A methionine on one strand of the target, a GFA family protein from Cysteiniphilum, offered a hydrophobic foothold in a site otherwise rich in charged and polar side chains. The binder was an antibody Fv, numbered here sequentially along its heavy and light chains. All structures and effects on binding came from computation, not from experiment.

Target sequence: MPSSNMPQKVNCSCLCQRIRFSCDASKVAAFCHCSICQKSHGTPFAAQLSIKPQSLMIEYGEQYLKSYASSHDLLRIFCSHCGSRLYNISKDRQSYASVALSAIDNNNALFKIKAHVCTDTKAEYFQINDSIKQYPDFFGINRK

Starting Fv: VH: EVKLLESGPGLVAPSESLSITCTISGFSLTDYIISWIRQPPGKGLEWLGVITSYGDTVFNSLFKSRLSITRDNSKSQVFLEMDSLQTDDTAMYYCAKKTPSVPLGYWGQGTSVTVSS VL: EIVMTQSPKFMSTSIGDRVNITCKATQNVRTFVTWYQQKPGQSPQALIFLASERLTGVPARFTGSGSGTDFTLTINNVKSEDLADYFCLQTFDWPKTFGSGTKLEIK

Predicted starting complex, target first:
Amino acid sequence: MPSSNMPQKVNCSCLCQRIRFSCDASKVAAFCHCSICQKSHGTPFAAQLSIKPQSLMIEYGEQYLKSYASSHDLLRIFCSHCGSRLYNISKDRQSYASVALSAIDNNNALFKIKAHVCTDTKAEYFQINDSIKQYPDFFGINRK
Amino acid sequence: EVKLLESGPGLVAPSESLSITCTISGFSLTDYIISWIRQPPGKGLEWLGVITSYGDTVFNSLFKSRLSITRDNSKSQVFLEMDSLQTDDTAMYYCAKKTPSVPLGYWGQGTSVTVSS
Amino acid sequence: EIVMTQSPKFMSTSIGDRVNITCKATQNVRTFVTWYQQKPGQSPQALIFLASERLTGVPARFTGSGSGTDFTLTINNVKSEDLADYFCLQTFDWPKTFGSGTKLEIK
Repeated sequence: MPSSNMPQKVNCSCLCQRIRFSCDASKVAAFCHCSICQKSHGTPFAAQLSIKPQSLMIEYGEQYLKSYASSHDLLRIFCSHCGSRLYNISKDRQSYASVALSAIDNNNALFKIKAHVCTDTKAEYFQINDSIKQYPDFFGINRK
Repeated sequence: EVKLLESGPGLVAPSESLSITCTISGFSLTDYIISWIRQPPGKGLEWLGVITSYGDTVFNSLFKSRLSITRDNSKSQVFLEMDSLQTDDTAMYYCAKKTPSVPLGYWGQGTSVTVSS
Repeated sequence: EIVMTQSPKFMSTSIGDRVNITCKATQNVRTFVTWYQQKPGQSPQALIFLASERLTGVPARFTGSGSGTDFTLTINNVKSEDLADYFCLQTFDWPKTFGSGTKLEIK
């Protein structure tokens, strides 16, 4: 049982396990259907957990971290050895970060998907069959 | 070259507080995670806690109520504070830093603390 | 928190022997185990990370194996300089926890 005075820790790794990192979770997770997430993750959508950027701690394997700048302000981080998509972080490392749910090792059941976002670019071959709230954009915010 | 050096009071009376300083050279403190470990005489290693480059901490639950870890980046120092010392807190105290491959890759030489009246 | 049970506590062996030191975790820690050597009067030094990966400069006679809950450090062809305490550390979850240690003595 985690301490009542500490944020819940999320333990993360890449497929090859060469990279280990942790962060404090928020309860905000979403499926993002934007075309960049589709291409970046090789999936019809990406499952992402919002985190406080300052809580991100690379425990080891930082020599394998590689970034791709998908926009002026955002870095998409992956393992250079195995290709696993790990997290996204604003270039200032203070404003925004998210972790791929697939990178999380210590309990996917702790997170509830709050929304489908960016459904205006949803893959046509994928059908949403749940009752989770859908937004055509990013939570009502233009992020294009 | 990375070096870590612990300095502390040596002798502390029971019920008093301990303050140990880890001084770090050969790298930027802002990019590193610093952990504290102790070793009672003739016994094993006990992980006490960690501080991140941004000041976030995680503590061993056995010590959480008595521990504080802070840092001063301008002095390249990390501080361990422990309250309400008892004789079984007698130990060698180490600070340690991760390497890219290993979470506790570089260790200081340690500083001995004896809790005795 | 995760408990690492290390055995044996003490071992006396001869030069040239093969030694096995084990750690058992109370939970699945995958491969997130690091082995440390602490020679007399020195601070610990890492030998093996990710359960089986030798650090640069560690002799090939040191090997690590295991995953999940059971982990073994093997020292083949023990040498006099291997006189030390040995510890495992799990880094799967917070807090990080050490095994209780194994003192290796050379006859």

At the start, both chains met this methionine, target M57. Heavy CDR-H3 lay along target E59 to E62, while the light chain reached target N11, Q17, R20 and D105. Each variant was compared with the parent sequence, the best design up to that point.

Light W94Y was predicted to destabilize the complex severely. In CDR-L3, the tryptophan had rested against target K9, M57 and E59. The tyrosine variant could not be placed reliably, so its contacts are unknown, but a single ring may be too small to span those residues.

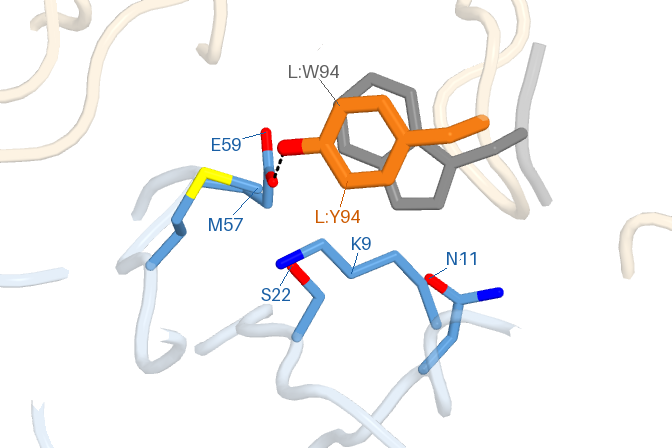
Light W94Y is shown near target K9, M57 and E59, with the old side chain in gray, the new one in orange and target residues in blue. The close-ups each come from a single predicted structure, whose polar contacts are dashed; the text counts only contacts that most of the models share.

Light F32I was predicted to weaken binding greatly. The CDR-L1 phenylalanine had contacted target S13, Q17, R20 and Y60, whereas the isoleucine variant had no dependable binding mode. A side chain branched close to the backbone may fit poorly here.

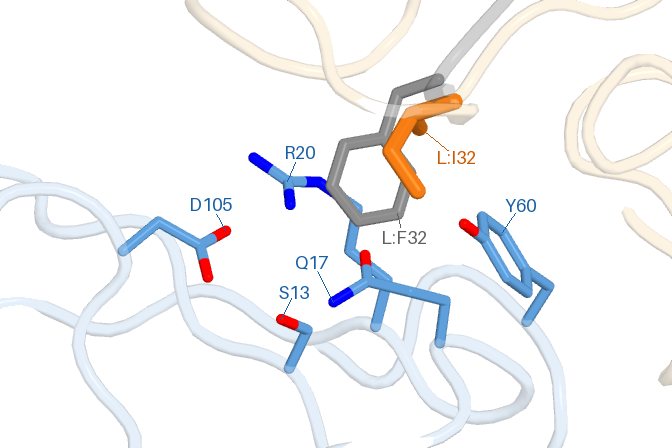
Light F32I is shown with target S13, Q17, R20 and Y60.

With light K96S, the complex was predicted to be strongly destabilized. This CDR-L3 lysine had formed a salt bridge with target E59, despite lying near the positive target R20. The variant's placement was uncertain, but a short, neutral serine would be unable to replace that charge pair.

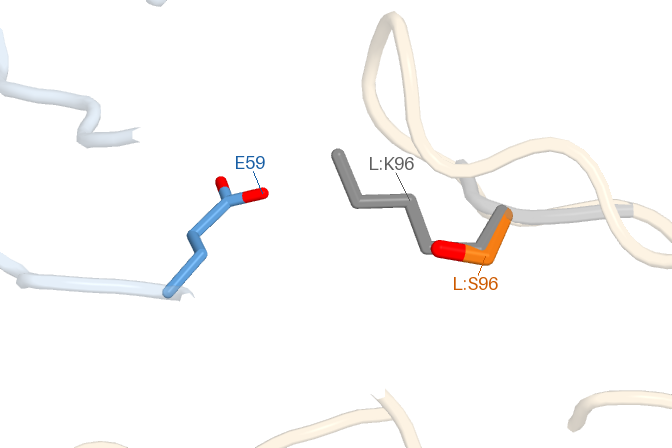
Light K96S, overlaid on the parent's pose, is shown beside target E59.

Heavy V58A was also predicted to weaken binding sharply, and gave no trustworthy arrangement of the complex. The CDR-H2 valine had only grazed target M6 and K9, so its contacts did not explain so large an effect.

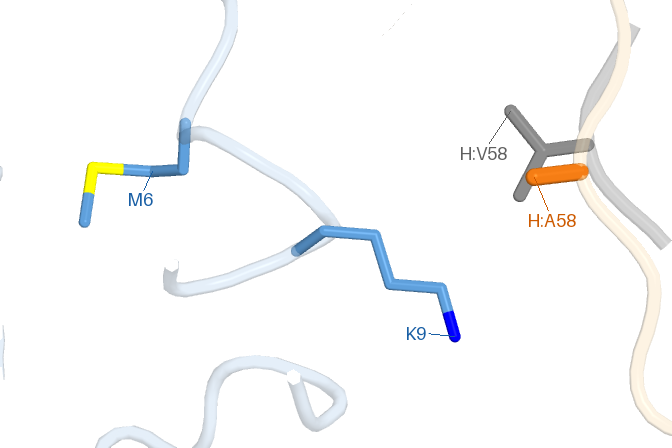
Heavy V58A is shown near target M6 and K9.

Light F32A was predicted to strengthen binding, and the variant became the parent sequence. Alanine gave up the ring's contacts with target S13 and Q17 and only brushed target R20 and Y60. Light F92 now packed against target R20, and light K96 no longer lay near that like charge, although light T31 lost its hydrogen bond to target Q17. The ring was evidently dispensable. A small side chain may let its neighbors settle around the arginine in a way that branched isoleucine does not.

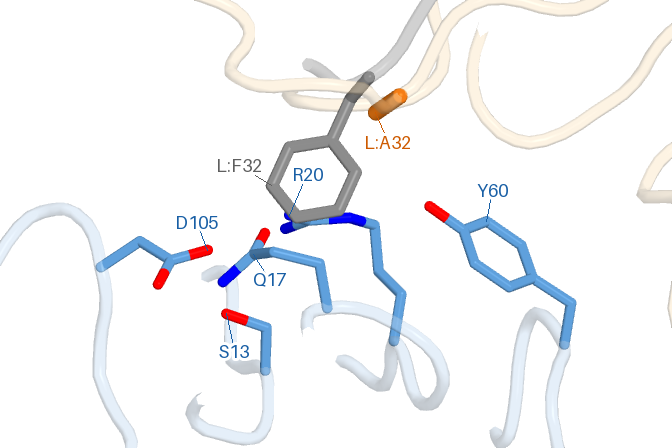
Light F32A is shown with target S13, Q17, R20 and Y60.

Light D93S was predicted to destabilize the complex markedly. The CDR-L3 aspartate had been hydrogen-bonded to target N11, and the serine variant's position on the target was unresolved. A shorter, uncharged side chain may be a poor partner for that amide.

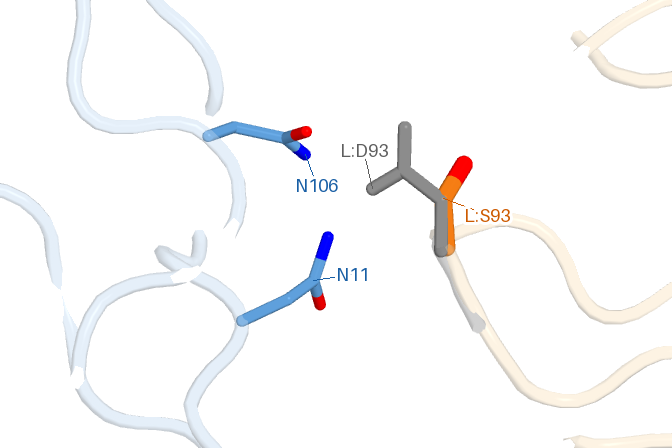
Light D93S, overlaid on the parent's pose, is shown near target N11 and N106.

Light D93E, too, was predicted to weaken binding greatly, with no reliable model of its contacts. Glutamate kept the charge but added a methylene group. Together with the serine result, this suggested that the bond to target N11 needs a carboxylate at aspartate's particular reach.

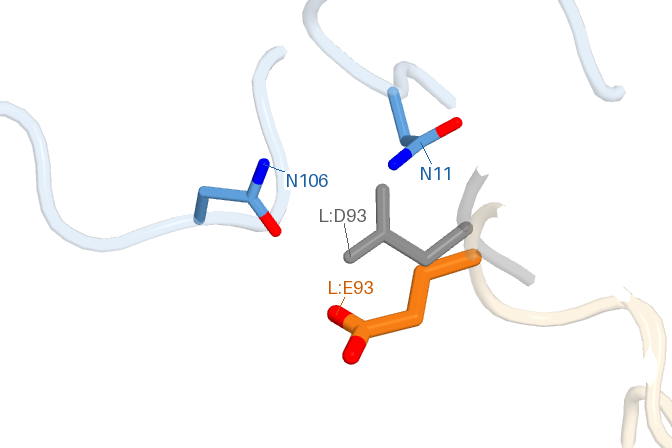
Light D93E is shown near target N11 and N106.

Heavy D56G was predicted to leave binding essentially unchanged and was not carried forward. In the parent sequence, this CDR-H2 aspartate formed a salt bridge with target K9 but also sat near the negative target D24. Glycine made no consistent contact, so the loss of an attraction and a repulsion may have canceled out.

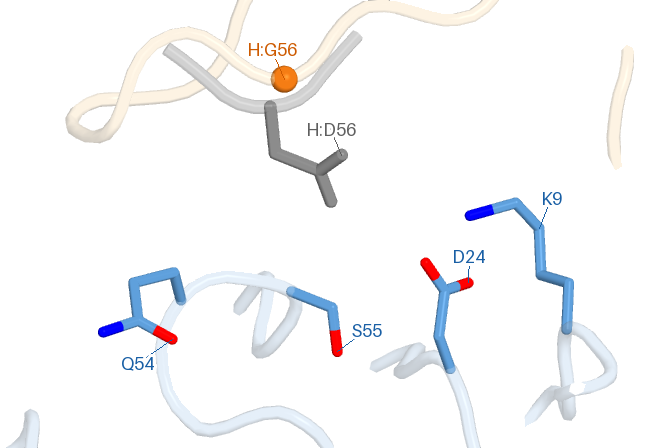
Heavy D56G is shown with target K9, D24, Q54 and S55.

For light F92R, the prediction was a large destabilization of the complex. The CDR-L3 phenylalanine had lain against target R20 and D105, and the arginine variant could not be positioned with confidence. Although it could in principle pair with target D105, arginine probably sacrificed ring packing and brought a positive charge close to target R20.

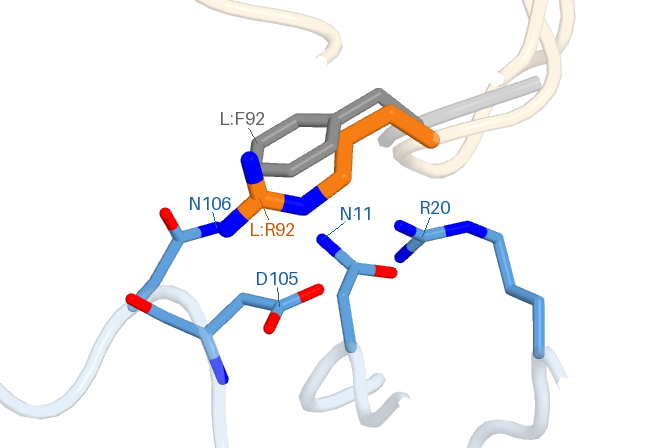
Light F92R, overlaid on the parent's pose, is shown with target R20, D105 and N106.

Heavy T52S was predicted to stabilize the complex and was added to the parent sequence. Threonine and serine both contacted target M57 from CDR-H2, so the contacts did not account for the gain. Removing a methyl group may have eased the fit beside the methionine.

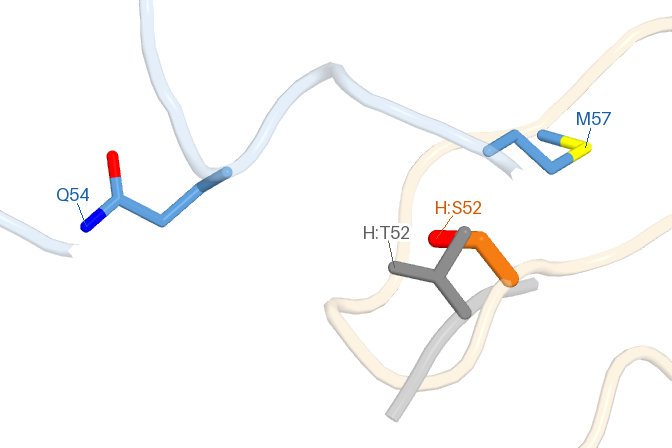
Heavy T52S is shown with target Q54 and M57.

Heavy P100F was predicted to weaken binding drastically. The CDR-H3 proline had packed against target E62 and shared a backbone hydrogen bond with target G61. No credible binding geometry emerged for phenylalanine. Proline may hold the loop in shape for that bond, and a bulky ring may also crowd the site.

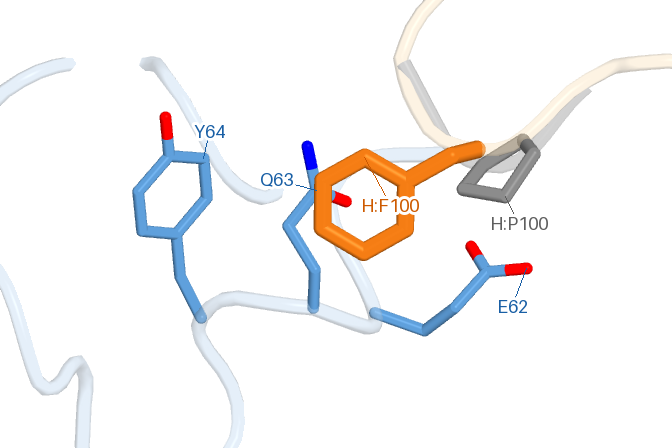
Heavy P100F, overlaid on the parent's pose, is shown near target E62, Q63 and Y64.

Heavy I33L was predicted to strengthen binding and joined light F32A and heavy T52S in the parent sequence. Like isoleucine, leucine at this CDR-H1 position lay against target M57, but the surrounding contacts shifted. Heavy V58 now packed on the methionine, heavy K98 hydrogen-bonded to the backbone of target I58, and light L50 packed against target Y60. Heavy S52 lost its contact with target M57, and light E53 its salt bridge with target R18. Moving the branch farther from the backbone may have seated the Fv better along this strand.

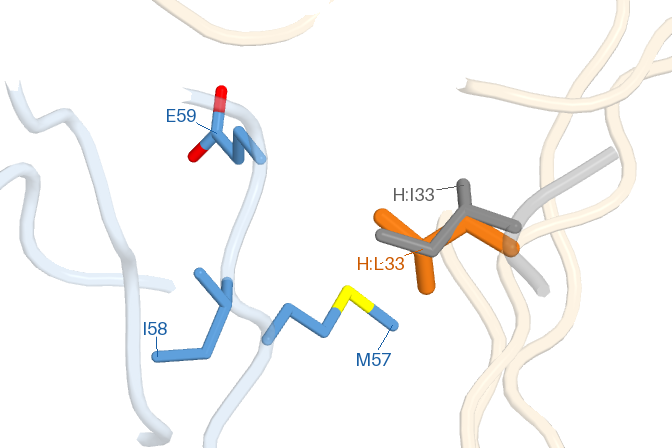
Heavy I33L is shown with target M57, I58 and E59.

Light F92L was predicted to destabilize the complex. Phenylalanine had contacted target R20, D105 and N106, and its backbone had hydrogen-bonded to the arginine. Leucine retained only the packing against target R20. Since arginine had also fared poorly here, the position appeared to favor a broad, uncharged ring that reaches the neighboring target loop.

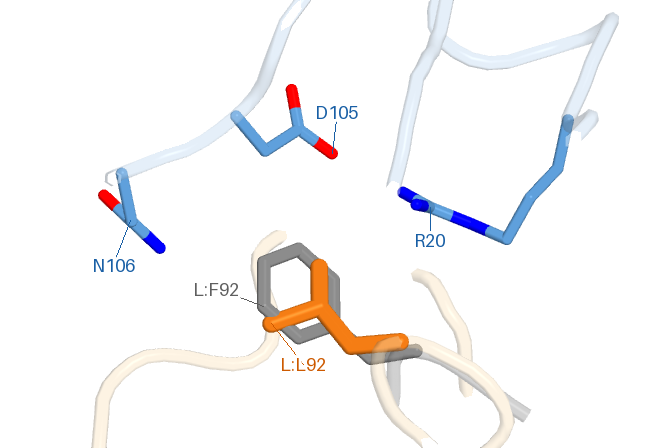
Light F92L is shown with target R20, D105 and N106.

Light T31N was predicted to have little effect on binding, and the parent sequence was retained. In CDR-L1, asparagine packed against target Q17, which threonine had only skimmed. Elsewhere, heavy T57 lost its backbone hydrogen bond to target Q8, perhaps offsetting the new contact.

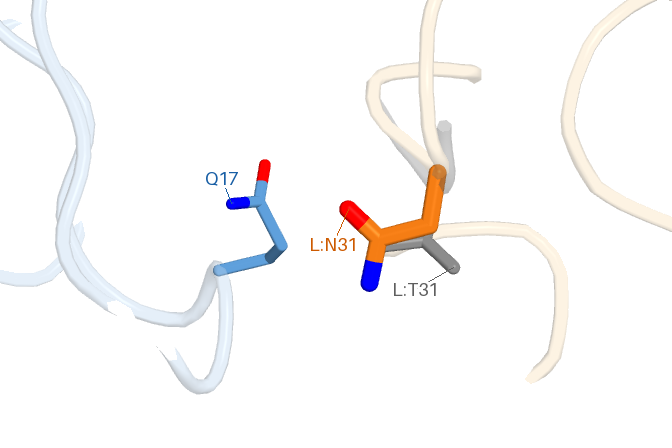
Light T31N is shown beside target Q17.

The best design overall carried heavy I33L/T52S and light F32A. It was predicted to bind far more strongly than the starting Fv, with a confidently modeled interface.

Final Fv: VH: EVKLLESGPGLVAPSESLSITCTISGFSLTDYLISWIRQPPGKGLEWLGVISSYGDTVFNSLFKSRLSITRDNSKSQVFLEMDSLQTDDTAMYYCAKKTPSVPLGYWGQGTSVTVSS VL: EIVMTQSPKFMSTSIGDRVNITCKATQNVRTAVTWYQQKPGQSPQALIFLASERLTGVPARFTGSGSGTDFTLTINNVKSEDLADYFCLQTFDWPKTFGSGTKLEIK

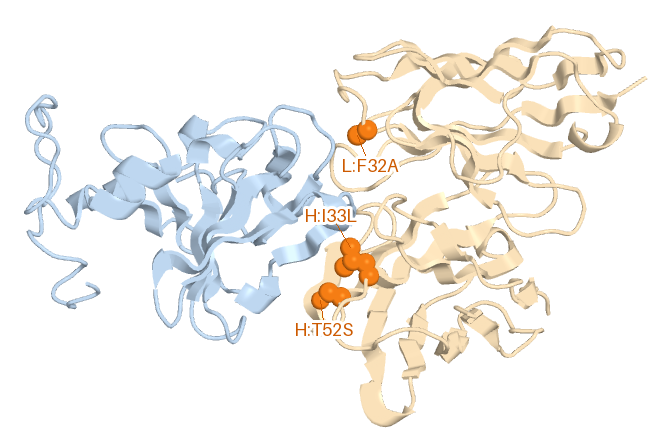
The final complex is shown with the target in pale blue, the Fv in pale orange and the side chains that differ from the start as orange spheres.

For this target, the predictions favored a hydrophobic cluster around target M57, formed by heavy L33, V50 and V58 and the large ring of light W94, with a small serine nearby at heavy position 52. Near target R20, they favored phenylalanine at light position 92 and a small side chain at light position 32. The polar anchors were light K96 paired with target E59, light D93 bonded to target N11, and the backbone of heavy P100 bonded to target G61. Heavy K98 and light R30 added salt bridges to target E62 and D105, respectively, although neither was varied. Heavy position 56 and light position 31 each tolerated the one mutation tried.

The predictions argued against shrinking light W94 or heavy V58, removing the charge of light K96, replacing light D93 with a shorter or longer residue, or exchanging heavy P100 for a bulky ring. They also disfavored isoleucine at light position 32 and arginine or leucine at light position 92.